Mutating a minibinder against a Burkholderia DUF5666 protein

The binder covered a patch of β-strands and nearby loops on its target, a DUF5666 domain-containing protein from Burkholderia. This surface offered exposed backbone, several hydrophobic side chains and a few charged ones. All structures and binding effects described here are model predictions, and experiments might show something different.

The target sequence, possibly one domain of the protein, was: MSAAHADTAIKDGYSTDAEVVEISQTGVTLNQVPLMRIVLRVDDRGGQREVTIRQYVDLGNMPRAGERVRVVVDKSDPKRVTYMGLAPRKP

The starting design was a 67-residue minibinder: GPPVDVFDLVVDGETYHVRVARGLAYATADAPPRQSTAEKLEQAIEDRLRERGSPNYERFLRYYRRQ

Backbone model:
């Protein structure tokens, strides 16, 4: 389990990929980490759906619009999604 | 210099030390950033700036509402 997983409220989740549709900084920084608003198009069980999250994202792990990313989705609440990092590119 | 707000907030049992300048809020706390409290902290900062009648309130909203 990575440190990013320890920062979420998701106790029981599954990993999947998503596309960053939109990302912007809110006006809040906590311990020098900016709080980001991220609109994600999540690959979920053969379909796709959009979710908007607000998450503190370290500057060294900051995604951009259009990038493929890895997320964790809460098994009990599919709107609870945590950004984990850039997805590996396919060869 | 530009107006600065300095205040403490308690959210979910954690104390946040907040400094707001030019509409940007810089918070510190002992606990690491958590997604579960992120929106609550944003809302608490907005509410405190409004209660204080702060010039930072409208500038803070521009970042918050544009997103």
């Amino acid at each position: 389990m990575s440190a990013a997983h320890a920062d979420t409220a998701i106790k029981d989740g599954y990993s999947t990929d998503a596309e960053v549709v939109e990302i912007s900084q809110t006006g809040v920084t906590l311990n020098q980490v900016p709080l980001m608003r991220i609109v994600l198009r999540v690959d979920d069980r053969g379909g796709q759906r959009e979710v908007t999250i607000r998450q503190y994202v370290d500057l060294g792990n900051m995604p951009r619009a259009g990038e493929r990313v890895r997320v964790v989705v809460d098994k009990s609440d599919p709107k609870r999604v945590t950004y984990m990092g850039l997805a590996p590119r396919k060869p | 210099g530009p107006p600065v707000d300095v205040f403490d907030l308690v959210v979910d049992g954690e104390t946040y030390h907040v400094r707001v300048a030019r509409g940007l809020a810089y918070a510190t706390a002992d606990a690491p950033p958590r997604q579960s409290t992120a929106e609550k902290l944003e809302q608490a900062i907005e509410d405190r700036l409004r209660e204080r009648g702060s010039p930072n309130y409208e500038r803070f909203l521009r970042y918050y509402r544009r997103q």

In the starting model, the binder's third strand paired with the target, forming backbone hydrogen bonds from A25 and A27 to target G27, T29 and N31. In the following loop, binder P33 rested against target L30, V33 and Y56. The binder's first helix crossed target L35, R54 and Y56, with its E42 forming a salt bridge to R54, while the second helix reached target G27, V28 and R54. Mutations always refer to the binder, and a script applied each set to the best design so far.

Step 1 introduced L24R+A38S+F60L, and predicted affinity decreased. Binder A38 had touched target L35 and Y56, but the more polar serine kept only Y56. At position 60, leucine met target G27 instead of V28, and binder I45 also lost V28. Arginine at 24 grazed target G27 much as leucine had. Thinner hydrophobic packing was a plausible cause, though no single mutation could be blamed, and the starting design was kept.

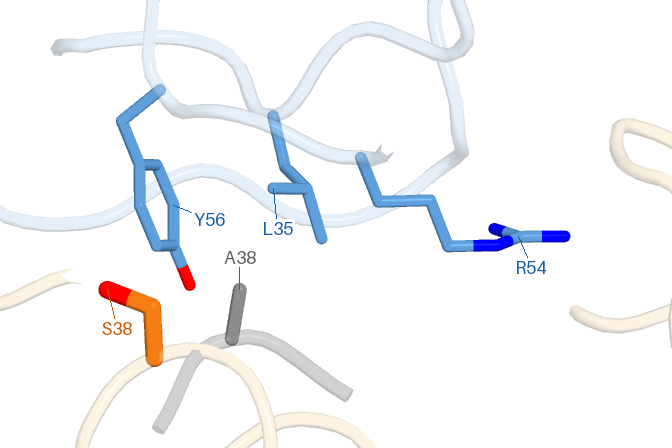
A38S is shown with target L35, R54 and Y56, with the old side chain gray, the new one orange and target residues blue, as in every close-up. Here and below, any dashes link polar atoms that lie close in one sampled model; the text counts only contacts that most of the models share.

In step 2, L24D+A25M was predicted to bind far more weakly, and no reliable placement of the binder emerged. Binder A25 had hydrogen-bonded through its backbone to target G27 and T29, with its methyl group against V28. A long methionine may have crowded that pairing, although aspartate, a poor strand former, could also have unsettled it.

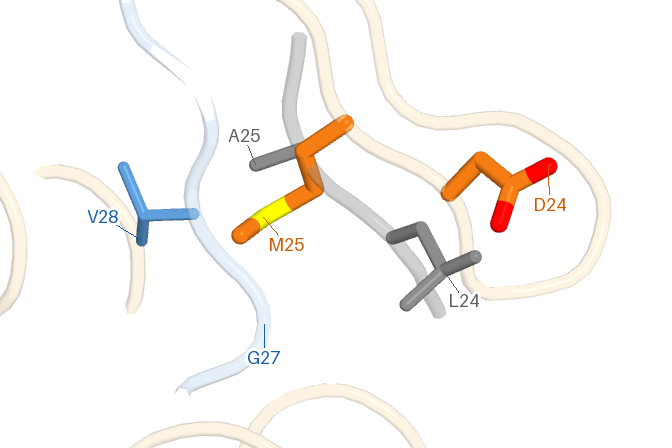
L24D and A25M are overlaid on the earlier design's pose, beside target G27 and V28.

With A29I+P33N+A38F in step 3, the modelled interface deteriorated. Isoleucine at 29 kept the backbone bond to target N31. Asparagine at 33 added a hydrogen bond to N31 but gave up proline's contacts with target L30 and Y56, while phenylalanine at 38 spread over target L30, N31, V33 and Y56. The binder shifted, and its A25 lost the backbone bonds to target G27 and T29. The new contacts apparently did not make up for the disturbed strand pairing.

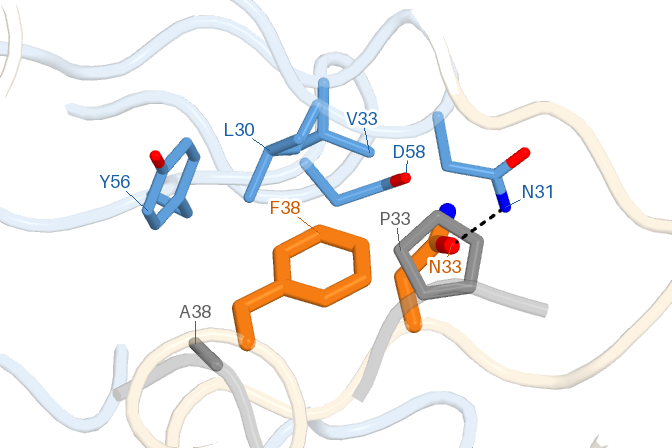
P33N and A38F appear with target L30, N31, V33, Y56 and D58, with the old binder laid onto the new pose.

Step 4 tried P33M+L41V+E42K, which was predicted to bind much worse and had no dependable pose. It replaced the rigid proline beside target L30, V33 and Y56, shortened a helix residue near Y56, and put a positive charge where glutamate had paired with target R54. Repulsion was an obvious suspect, but the other mutations could have contributed.

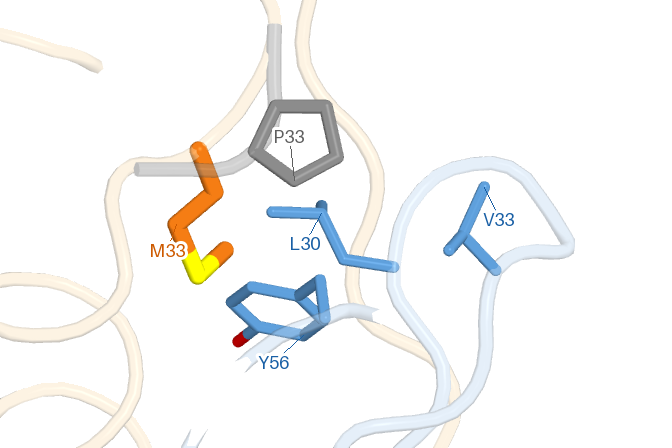
P33M is superimposed on the earlier pose, next to target L30, V33 and Y56.

Predicted affinity fell sharply with G23S+L41M in step 5, leaving the binding position uncertain. Binder G23 and L41 had only brushed target G27 and Y56, respectively, so contacts did not explain the loss. Glycine may have allowed a loop shape that serine disfavors, or leucine may have supported the binder's own fold.

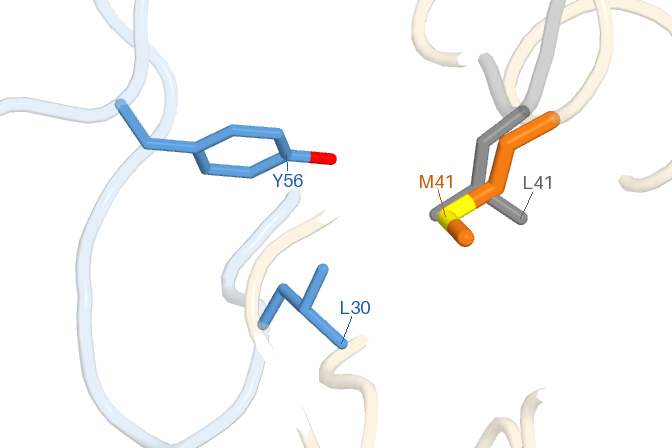
L41M is overlaid on the earlier pose near target L30 and Y56.

Step 6 made A31G+R34K, and the design was predicted to bind more tightly. Glycine at 31 retained alanine's backbone bond to target N31, and lysine at 34 stayed as distant from target D7 and Y56 as arginine had been. The new contact lay elsewhere, a hydrogen bond from binder S36 to target D7, which suggested a small adjustment of the loop. Both mutations were carried forward in what became the best design so far.

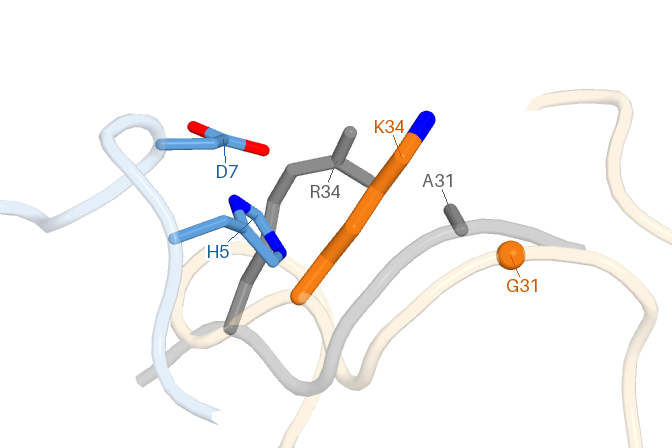
A31G and R34K are shown with target H5 and D7.

For L41I+E42D+Y64W in step 7, predicted affinity decreased. Binder E42 had lain against target T26, V28, L35 and R54 and formed the salt bridge. Aspartate, with the same charge but one carbon fewer, kept only the V28 contact, suggesting that reach mattered. Tryptophan at 64 added target T26 to the existing R54 contact, and isoleucine at 41 remained peripheral. The set was not kept.

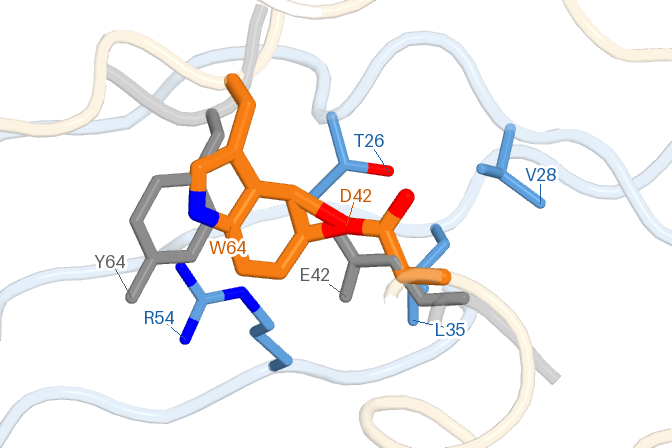
E42D and Y64W are drawn with target T26, V28, L35 and R54.

Step 8, A27K+I45L, was predicted to bind far worse, and the complex could not be modelled with confidence. Binder A27 had sat in the middle of the paired strand, bonded to target T29 and N31 with its side chain against L30. A long, charged lysine probably suited that hydrophobic spot poorly, although the change at 45 also altered a side chain touching target V28.

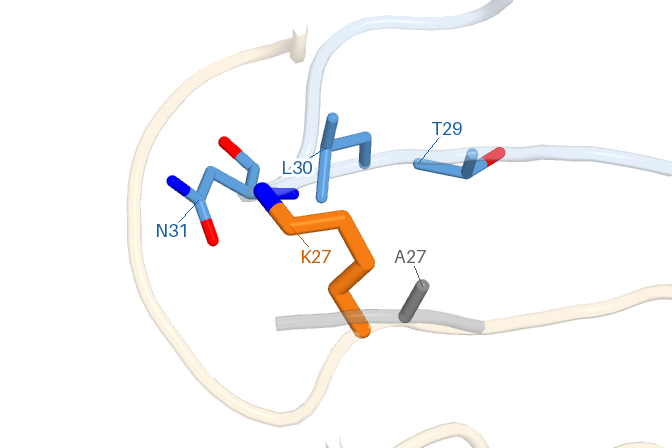
A27K is placed on the earlier pose beside target T29, L30 and N31.

K34R+Y63W in step 9 left predicted affinity about the same. The restored arginine made closer contact with target D7, while tryptophan at 63 kept target G27 but lost T26. Small gains and losses elsewhere may have cancelled, and the step 6 design remained the best so far.

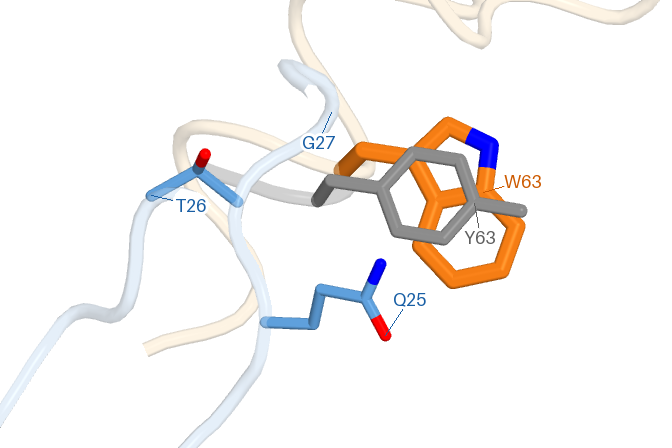
Y63W is shown near target Q25, T26 and G27.

Step 10 brought L24R+A29S+E58D, and the modelled interface improved. Arginine at 24 skimmed target Q25 and T26 as well as G27, serine at 29 preserved the backbone bond to target N31, and position 58 had no consistent target contact before or after. Binder Q35 traded a hydrogen bond to target R54's backbone for contact with Y56. These modest shifts did not clearly explain the gain. All three mutations were carried forward, including L24R, which had fared differently in the company it had in step 1.

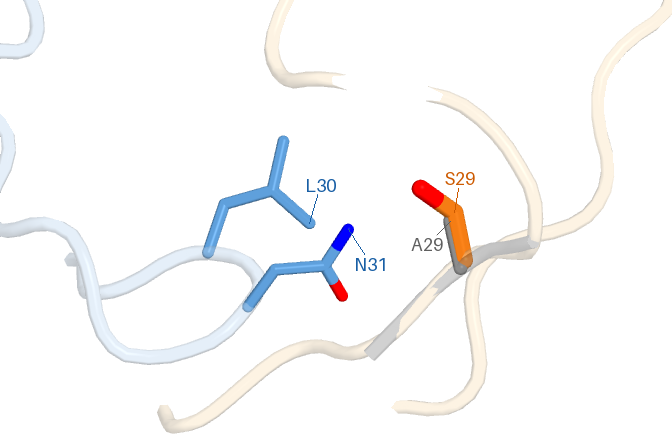
A29S is shown alongside target L30 and N31.

In step 11, A27F+S29R caused a large decrease in predicted affinity, with no trustworthy pose. Both positions had hydrogen-bonded to target N31 through their backbones. Phenylalanine could have complemented target L30 chemically, so taken with the earlier lysine, the result suggested a lack of room at 27. The bulky arginine at 29 remained another possible cause.

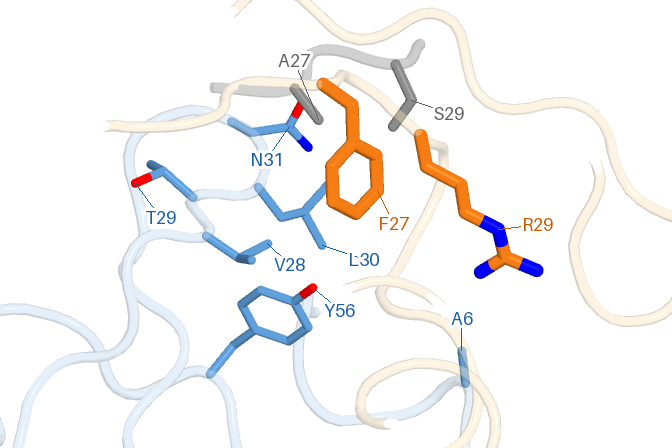
A27F and S29R are overlaid on the earlier pose with target A6, V28, T29, L30, N31 and Y56.

The step 12 variant, A25F+Q35I+L41I, was predicted to bind much more weakly and found no settled position on the target. Binder Q35 had paired with the backbone of target D7, touched T8, Q55 and Y56, and hydrogen-bonded to the Y56 backbone. Isoleucine has no polar side chain for such bonding. Phenylalanine also added bulk at 25, as methionine had, so either change could have been disruptive, as could the one at 41.

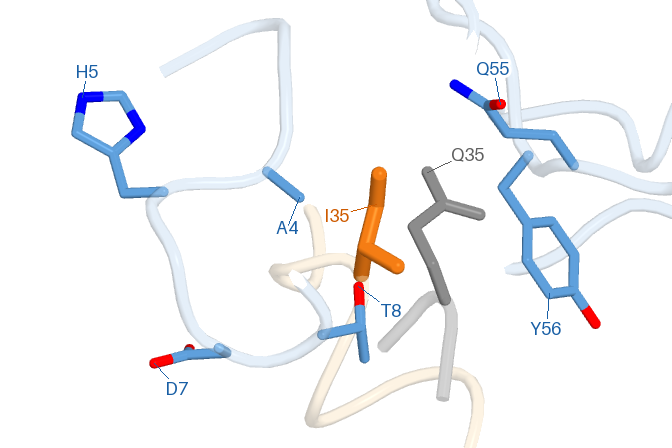
Q35I is superimposed on the earlier pose among target A4, H5, D7, T8, Q55 and Y56.

Step 13 tested T28S+Y63W, with little change in predicted affinity. Serine at 28, like threonine, only grazed target L30 and N31, and tryptophan at 63 again kept target G27 while losing T26. Both positions seemed to tolerate these conservative swaps, but neither was adopted.

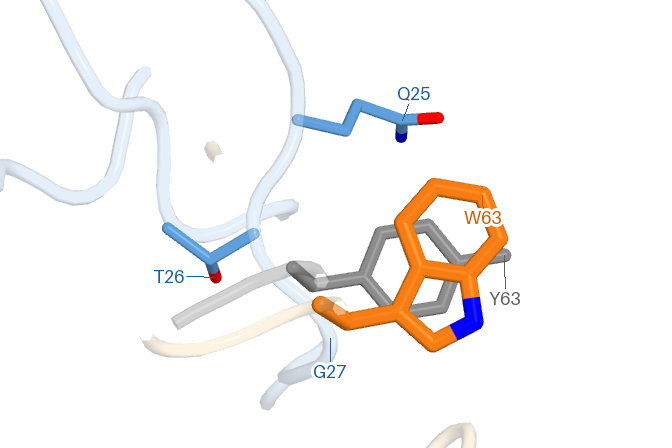
Y63W is drawn with target Q25, T26 and G27.

With R24S+A27W+Q67A in step 14, the design was predicted to bind far worse, and its placement was unreliable. Binder R24 had made only glancing contacts, and Q67 had a hydrogen bond involving backbone with target R37. Tryptophan against target L30 was the likeliest problem, since lysine and phenylalanine at 27 had accompanied the same outcome, though none was tested alone.

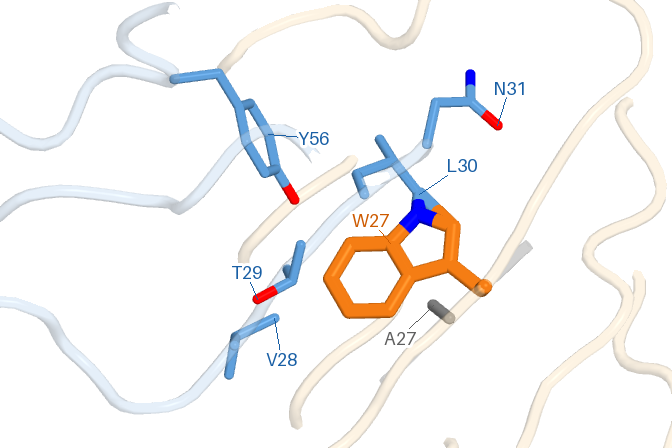
A27W is laid onto the earlier pose near target V28, T29, L30, N31 and Y56.

The mutations of step 15 were S29W+S36N+E42Q, and the modelled interface deteriorated greatly. Tryptophan at 29 kept the bond to target N31 and reached L30, but binder A27 lost its own contact with L30. Asparagine at 36 gave up serine's hydrogen bond to target D7 and its contact with A9. Neutral glutamine at 42 lost both the salt bridge to target R54 and the contact with L35. Together with the aspartate result, this suggested that position 42 needed both length and negative charge.

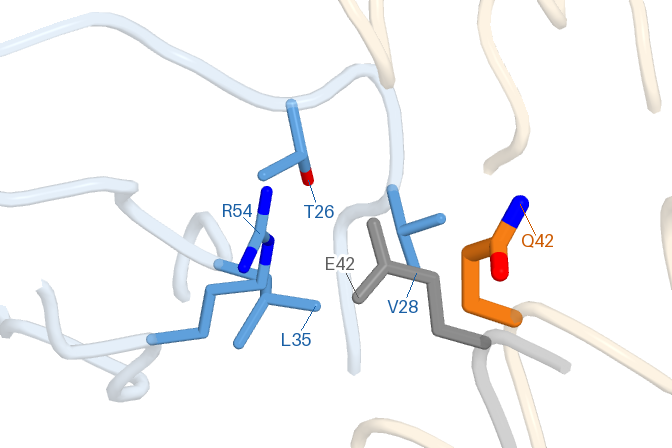
E42Q is shown with target T26, V28, L35 and R54.

Step 16 introduced G23T+A38V, and predicted affinity dropped steeply, with no credible pose. Binder A38 had sat against target Y56, where a branched valine might crowd the interface or strain the helix. Threonine replaced the same loop glycine as serine had in step 5, so lost backbone freedom was an equally plausible cause.

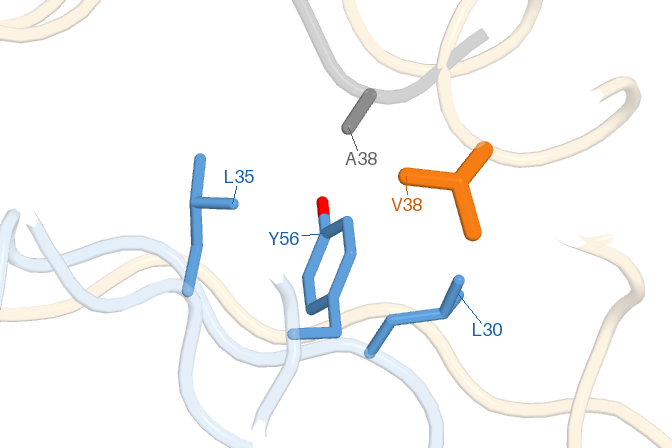
A38V is overlaid on the earlier pose beside target L30, L35 and Y56.

In step 17, Y63W+Y64R was predicted to bind about as well as the best design so far. Tryptophan at 63 behaved as before. Arginine at 64 replaced tyrosine's packing against target R54 with a hydrogen bond involving backbone, but also brought two positive charges close together, effects that may have offset each other. Binder S36 lost its bond to target D7 without an evident penalty, and the mutations were not retained.

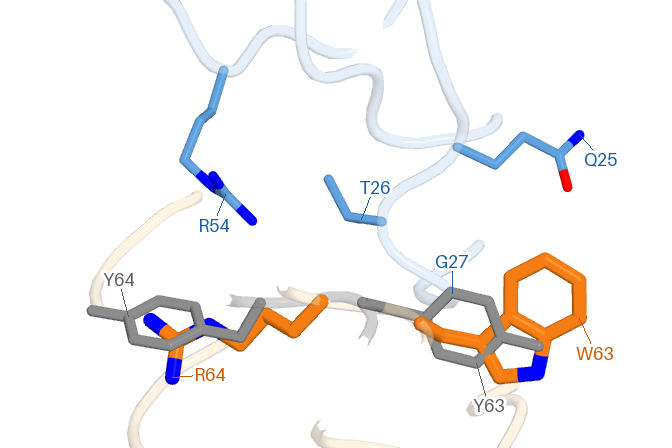
Y63W and Y64R are shown with target Q25, T26, G27 and R54.

The best design overall came from step 10. It carried L24R+A29S+A31G+R34K+E58D and was predicted to bind far better than the starting design.

Its sequence was: GPPVDVFDLVVDGETYHVRVARGRAYATSDGPPKQSTAEKLEQAIEDRLRERGSPNYDRFLRYYRRQ

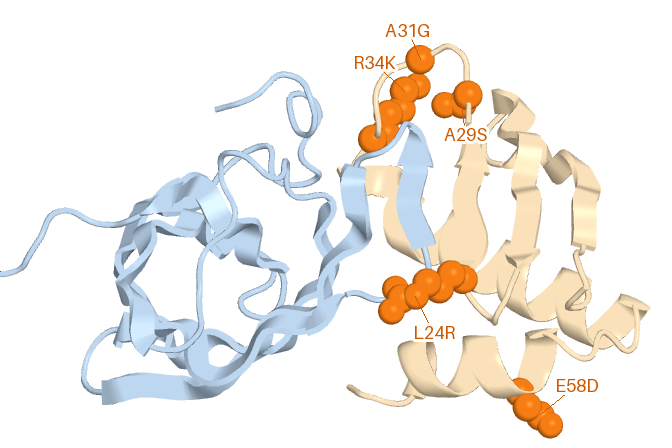
The whole final complex is shown with the target pale blue, the binder pale orange and the side chains that differ from the start as orange spheres.

The predictions favored a binder that paired closely with the target's backbone from G27 to N31, using alanine at binder positions 25 and 27 and small residues at 29 and 31. They favored covering target L30, V33, Y56 and V28 with the binder's compact P33 and A38 and its hydrophobic I45 and F60. On the polar side, they favored glutamine at 35 for the target's backbone at D7 and Y56, serine at 36 near D7, and glutamate at 42 to reach target R54. Binder positions 28, 34, 63 and 64 appeared more forgiving.

Because mutations always came in groups, these preferences remained inferences. The changes to avoid, on the models' evidence, were bulk at binder positions 25, 27, 29 and 38, a shorter, neutral or positive residue at 42, and replacement of G23, P33 or L41. The predicted gains came with changes around the margins that left the strand pairing and the salt bridge intact.